# Side-chain changes in a minibinder for ribosomal protein uL18

The target is large ribosomal subunit protein uL18.

Target sequence: MKVDRKTATHRRHQRIRRKIAGTPEQPRLAVYRSNRHIYAQVIDDVHQRTLVAASTLEAPLRSGEEGTATCEAATAVGRLVAERAKEKGITAVVFDRGGKLYHGRVKAVADAAREAGLDF

Starting binder: PSRMERIVARVLRPSDILRAYRELRAVVPEPNHMLLDIIYNAAIEGKLSLSEFVEELEAFVDYVLAQ

Structure prediction before any mutation:
Amino acid sequence: MKVDRKTATHRRHQRIRRKIAGTPEQPRLAVYRSNRHIYAQVIDDVHQRTLVAASTLEAPLRSGEEGTATCEAATAVGRLVAERAKEKGITAVVFDRGGKLYHGRVKAVADAAREAGLDF
Amino acid sequence: PSRMERIVARVLRPSDILRAYRELRAVVPEPNHMLLDIIYNAAIEGKLSLSEFVEELEAFVDYVLAQ
Repeated sequence: MKVDRKTATHRRHQRIRRKIAGTPEQPRLAVYRSNRHIYAQVIDDVHQRTLVAASTLEAPLRSGEEGTATCEAATAVGRLVAERAKEKGITAVVFDRGGKLYHGRVKAVADAAREAGLDF
Repeated sequence: PSRMERIVARVLRPSDILRAYRELRAVVPEPNHMLLDIIYNAAIEGKLSLSEFVEELEAFVDYVLAQ
């Protein structure tokens, strides 16, 4: 398999490897970070489609004044994705931290999304 | 290397951006299309250099393969 050598498919990771899944009624808010940018998506895993997304790559957030991979940038991404979700009538989500600890940039996205009105 | 990784490896000049986008969009599952579109739009708007575009595509492909 493509990740057979490292991903530690078993309990030695101490994490339950069960996926957090989103539904149309409570989609999954997922955070993904590259080296330079932060992405957030709200995903319906039942229908396998992303309902909304936001990223530091986009014009509204790519201002050039702040870094694109900072906690401040993460806050902006969290706010924007939550606003877009609410525009589509989505208010309840399940948060998927992507296996990361709940602090730093991941926490900033979640906190901002809650402050902007998403329930999770 | 995977098909997606080979597509990204062939991005050597600006004219390759559209081809890579089309080829990736054809093989990437739909939940990932919105992220790919964000990356592509940033590139054609001049917000990413060629090397930054390749870096973001490499990270995107790693993300897709890890799902």

All structures and binding effects here come from calculation rather than experiment.

## Helix 4 against target Tyr32 and Tyr39

The first variant combined Glu56Gln and Ala59Val, and its predicted effect was strongly negative. Binder Glu56 had hydrogen-bonded to target Ser34 and Tyr39 and rested against His37, while the backbone of binder Ala59 bonded to target Tyr32. The variant could not be placed reliably. Losing the charged acceptor or adding a branched side chain could each have been responsible.

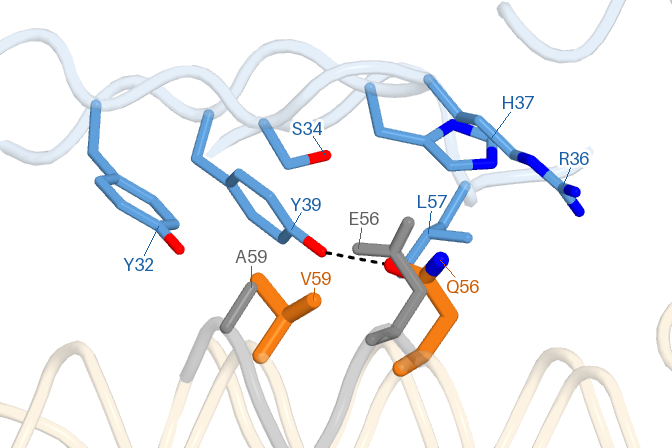
Glu56Gln and Ala59Val near target Tyr32, Ser34 and Tyr39, with old side chains gray, new ones orange and target residues blue. Here and below, any dashes link polar atoms that lie close in one sampled model; the description keeps to bonds found in a majority of the models.

With Glu56Ile, Tyr63Glu and Gln67Ser, the modelled interaction became much weaker, again without a trustworthy pose. Isoleucine cannot make Glu56's side-chain hydrogen bonds, and binder Tyr63 had lain against target Tyr32 and bonded to Gln41. Binder Gln67 had only grazed target Lys19, making it the least likely culprit.

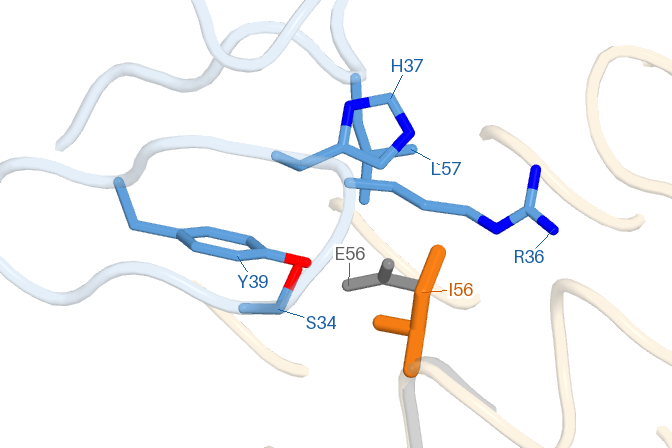
Glu56Ile, laid onto the earlier pose, beside target Ser34, His37 and Tyr39.

## Helix 3 along the target's strands

Ile38Met alone was favored by the calculation and became the running best. The isoleucine had packed against target Ser55 and Leu57, whereas methionine reached Ala53, Ala54 and Glu58. Its longer, flexible chain may have settled more easily over the small alanines.

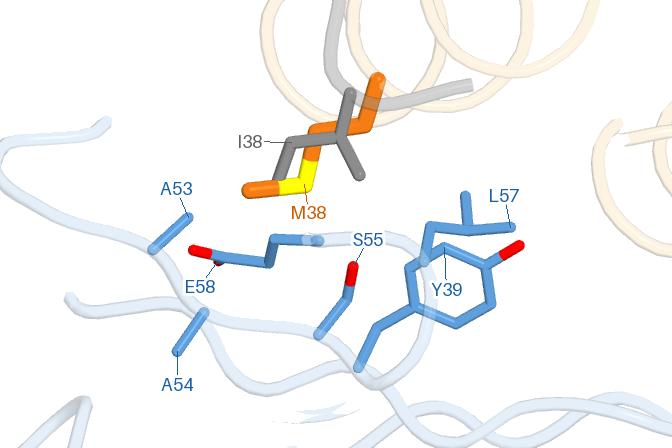
Ile38Met among target Ala53, Ala54, Ser55, Leu57 and Glu58.

Pro31Arg, Glu52Gln and Gln67Arg together had a negative predicted effect. Binder Arg31 kept proline's contacts with target Gln48 and Thr50 and added bonds to Gln48, but approached the like-charged Arg28. Binder Arg67 gained a salt bridge to target Asp45 while sitting near Lys19 and Arg28, and binder position 52 lost its salt bridge to target Arg36. Making the binder more positive probably suited this basic surface poorly.

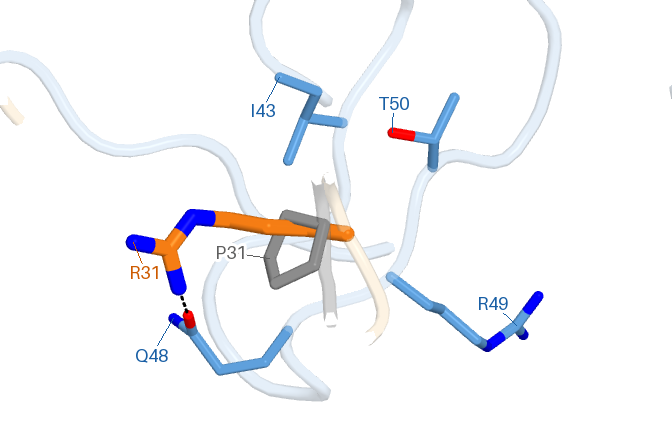
Pro31Arg beside target Ile43, Gln48, Arg49 and Thr50.

On its own, Pro31Arg left the modelled interaction about the same, so it was not kept. Arginine again added backbone and side-chain hydrogen bonds to target Gln48 and packed against Arg49, without evident benefit. That suggested the previous loss involved the changes at binder positions 52 or 67.

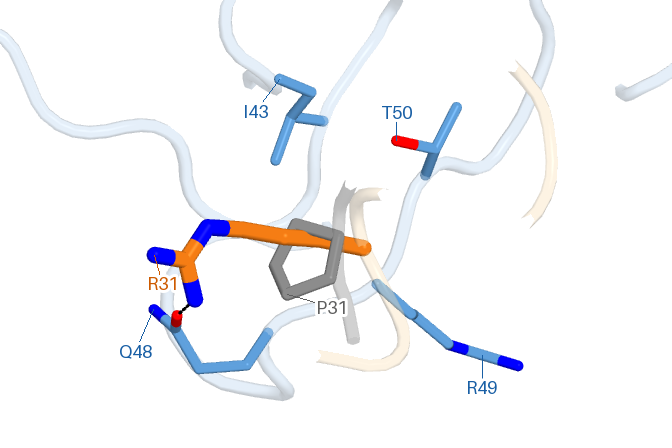
Pro31Arg with target Gln48, Arg49 and Thr50.

## Contacts around target Leu57 and Tyr32

The calculation strongly disfavored Ala42Gly, Leu48Ala and Tyr63Glu in combination. Binder positions 42 and 48 both lost their packing against target Leu57. Binder Glu63 still touched target Tyr32 and formed salt bridges with Arg17 and Lys100. Those ion pairs apparently could not offset the lost nonpolar contact, and glycine may also have loosened helix 3.

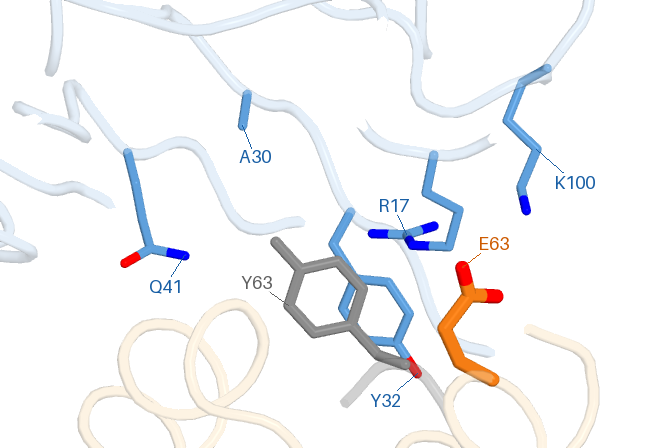
Tyr63Glu among target Arg17, Tyr32, Gln41 and Lys100.

Leu12Lys, Pro31Arg and the reversal Met38Ile had a neutral predicted effect, and the running best stayed. Binder position 12 made no lasting target contact either way, and binder Arg31 packed against target Ile43 and Arg49, near Arg28. Binder Ile38 traded target Ala53 and Ala54 for Ser55 and Leu57, keeping Glu58. Methionine's advantage thus seemed to depend on context.

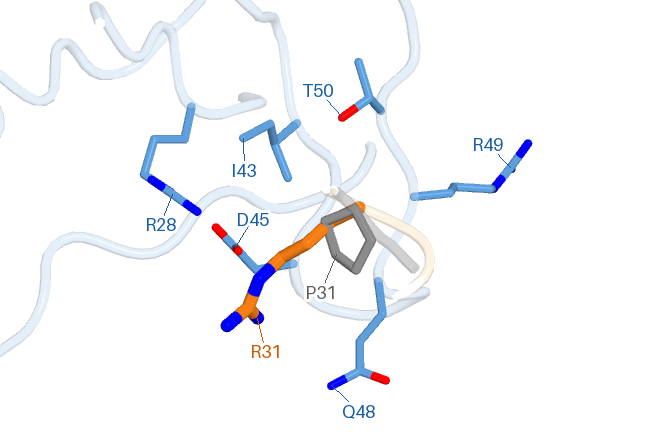
Pro31Arg near target Arg28, Ile43, Gln48 and Arg49.

Phe60Trp was neither favored nor disfavored by the calculation and was dropped. Both residues bonded to target Tyr32 through the backbone, which requires no particular side chain, and the larger ring gained no contact.

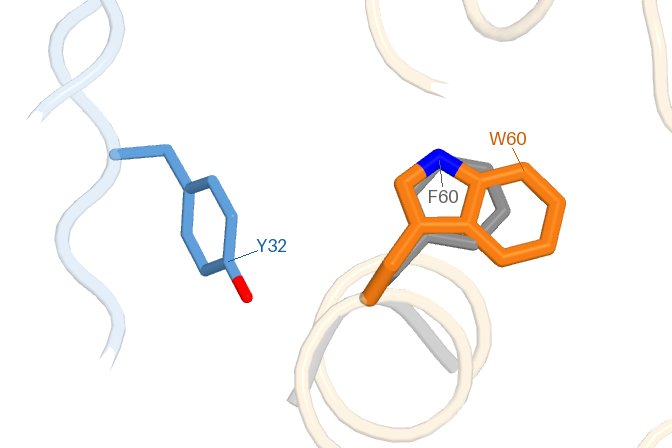
Phe60Trp beside target Tyr32.

The modelled interaction got weaker with Leu48Tyr. Like the leucine, this loop tyrosine touched target Leu57, and it added a hydrogen bond to His37. However, binder Ala42 lost contact with target Leu57, and binder Ala59 with target Ser34, so the ring may have displaced its neighbors.

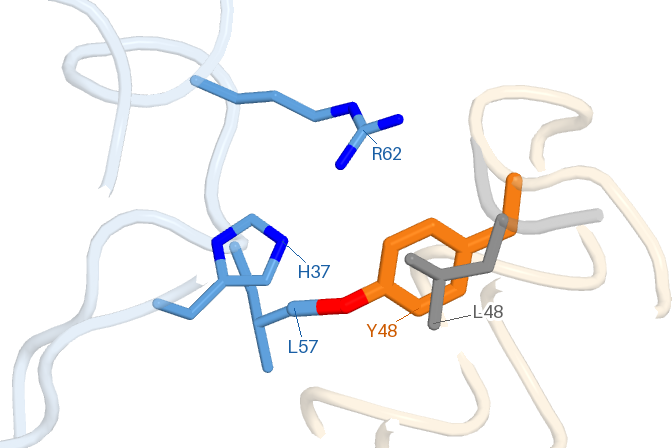
Leu48Tyr near target His37, Leu57 and Arg62.

## The target's Ser34–Asn35 loop

Ala59Asp with Phe60Leu had a positive predicted effect, giving a new running best. Aspartate kept alanine's contacts with target Tyr32 and Ser34 and added hydrogen bonds to both the backbone and side chain of Asn35. A short carboxylate is well suited to such loop donors. Binder Leu60 kept its backbone bond and, along with binder Leu35, now packed against target Tyr32, although binder Pro31 lost its hold on target Gln48 and Thr50. Either change could have contributed to the gain.

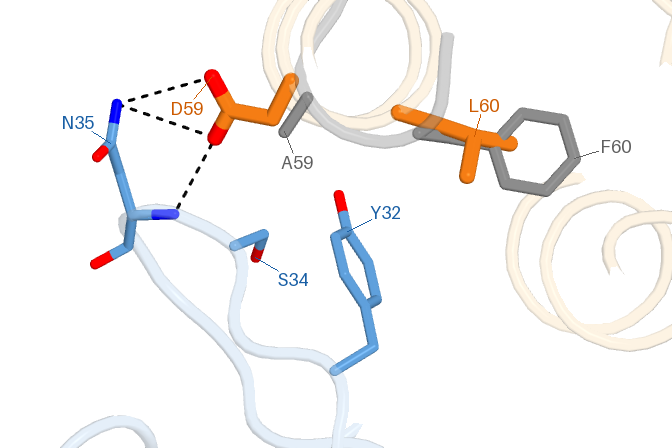
Ala59Asp and Phe60Leu against target Tyr32, Ser34 and Asn35.

Glu30Asp, Asp59Lys and Leu60Lys were heavily disfavored by the calculation, which found no dependable binding pose. Binder Glu30 had only brushed target Gln48, so the lysines were the likelier cause. They replaced the acceptor facing target Asn35 and the nonpolar group on Tyr32 with positive charges.

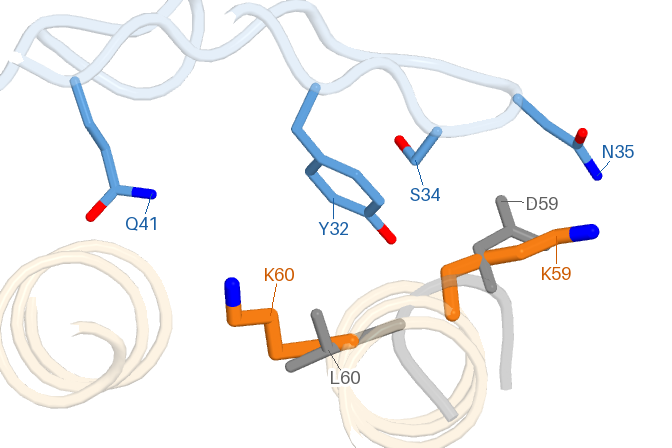
Asp59Lys and Leu60Lys near target Tyr32, Ser34 and Asn35.

## Both ends of helix 3

Pro31Arg, Met34Leu and Ala42Tyr made the modelled interaction stronger, and all three entered the running best. Binder Met34 had lain on target Thr50 and Ala53; leucine instead packed against Ile43, Gln48 and Arg49, with a backbone bond to Gln41. Binder Ala42 had touched only target Leu57, while tyrosine also covered Tyr39 and Ser55 and hydrogen-bonded to Ser55. Binder Arg31 hardly met the target, so positions 34 and 42 were the more plausible contributors, though neither was tested alone.

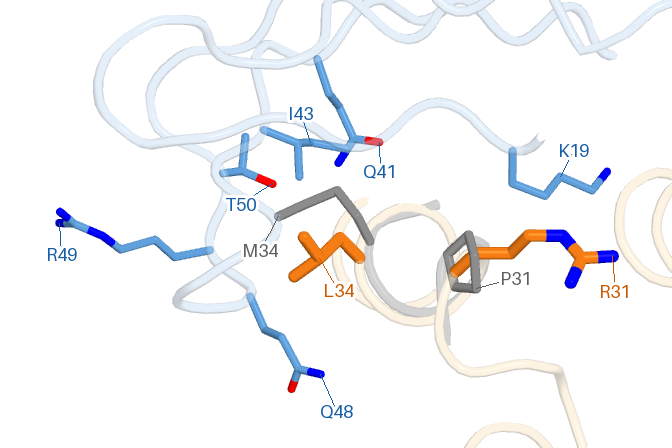
Met34Leu and Pro31Arg, with the old binder laid onto the new pose, near target Lys19, Gln41, Ile43, Gln48 and Arg49.

For Leu34Ile with Tyr63Leu, the predicted effect was sharply negative and the pose became uncertain. Branching nearer the backbone may have spoiled binder position 34's fit against target Ile43, Gln48 and Arg49. Equally, leucine at binder position 63 may have been a poor substitute for the ring resting on target Tyr32.

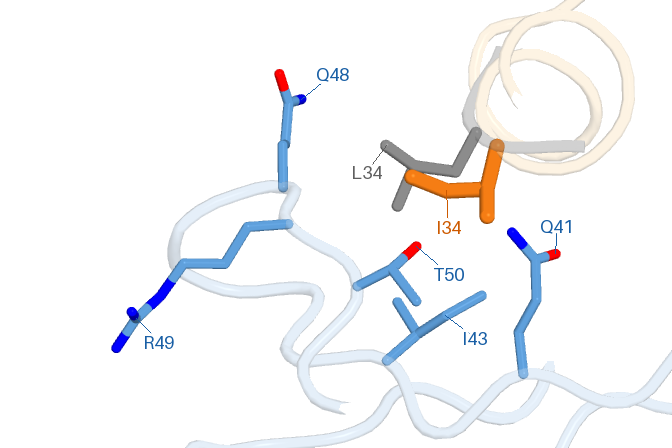
Leu34Ile, laid onto the earlier pose, beside target Gln41, Ile43, Gln48 and Arg49.

## Acidic residues on helix 4

Asp59Asn alone left the modelled interaction far weaker. Asparagine kept the bonds to target Tyr32 and the Asn35 backbone but lost the one to the Asn35 side chain. The binder also shifted, and its Leu34 came away from target Gln41, Ile43 and Gln48. Since the two side chains are nearly the same shape, charge or acceptor capacity probably mattered.

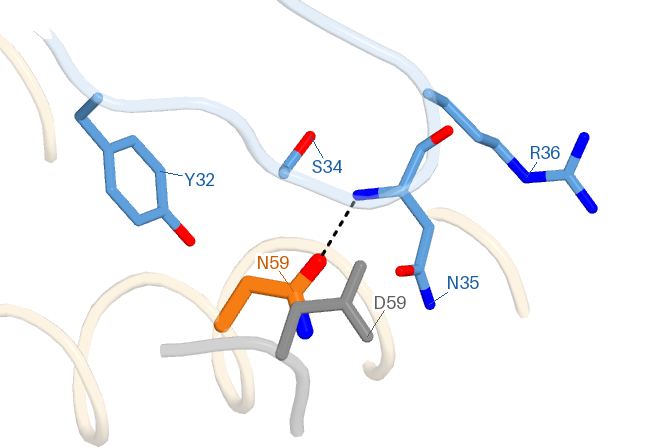
Asp59Asn beside target Tyr32, Ser34, Asn35 and Arg36.

Asp59Gln, too, was strongly disfavored by the calculation. Glutamine retained both bonds to target Asn35, but its backbone bond to Tyr32 disappeared, as did the bond from binder Tyr42 to target Ser55. Bonding to Asn35 was therefore not enough. Both amides lacked aspartate's negative charge, which may have helped near target Arg36, although no salt bridge from position 59 was seen.

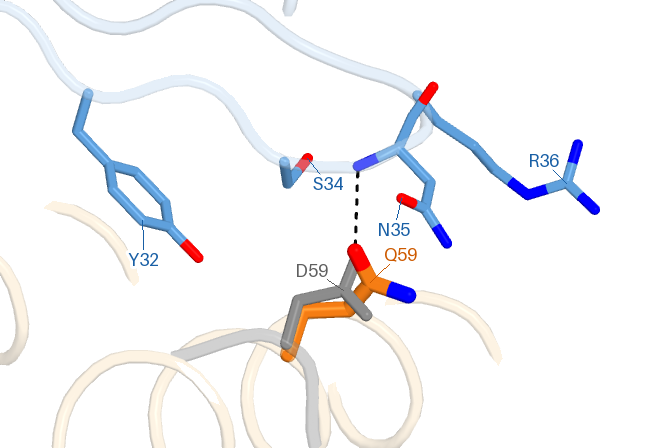
Asp59Gln beside target Tyr32, Ser34, Asn35 and Arg36.

Tyr42Met, Lys47Leu and Glu56Gln had a large negative predicted effect, with no reliable placement. Binder Lys47 had scarcely reached target Leu57. The other changes removed the ring covering target Tyr39, Ser55 and Leu57, and the carboxylate bonding to Ser34 and Tyr39, so either could explain the result.

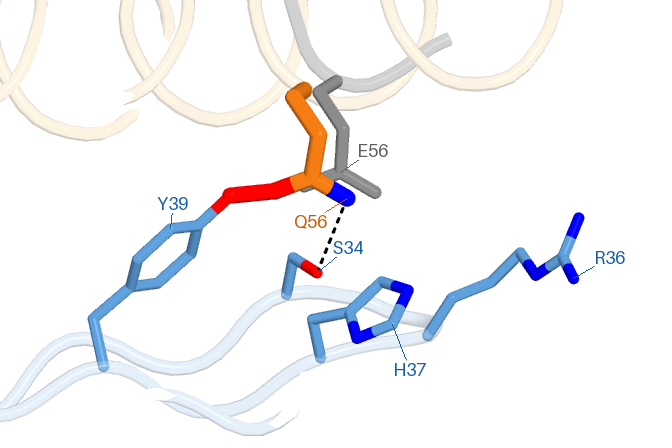
Glu56Gln near target Ser34, Arg36, His37 and Tyr39.

## What the target favors

The best design overall carried Pro31Arg, Met34Leu, Ile38Met, Ala42Tyr, Ala59Asp and Phe60Leu. Its predicted interaction was much stronger than the starting binder's, with a confidently modelled interface.

Final binder: PSRMERIVARVLRPSDILRAYRELRAVVPERNHLLLDMIYNYAIEGKLSLSEFVEELEDLVDYVLAQ

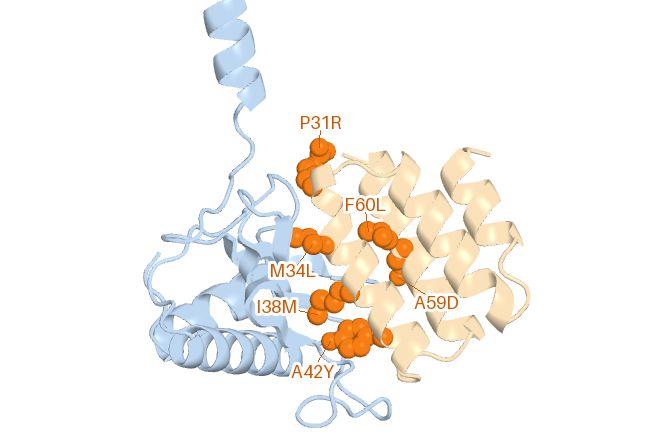
The final complex, with the target pale blue, the binder pale orange and side chains that differ from the start as orange spheres.

The predictions favor a largely nonpolar helix 3 along the target's strands: binder Leu34 against target Ile43, binder Leu35, Met38 and Ile39 around target Tyr39, and binder Tyr42 and Leu48 on target Leu57. On helix 4, they favor binder Asp59 facing target Asn35, the clearest single-residue preference. The best design also kept binder Glu55 paired with target Arg36, binder Glu56 bonded to target Ser34 and Tyr39, and binder Tyr63 on target Tyr32. Every variant that replaced Glu56 lost a reliable pose, and every one that replaced Tyr63 fared much worse, though always alongside other changes.

Binder positions 31 and 60 looked more tolerant. The calculations argue against neutralizing the helix 4 acids, adding positive charge near them, stripping the packing from target Leu57, or putting tyrosine at binder position 48. Extra hydrogen bonds and salt bridges did not reliably strengthen predicted binding, especially when existing contacts were lost.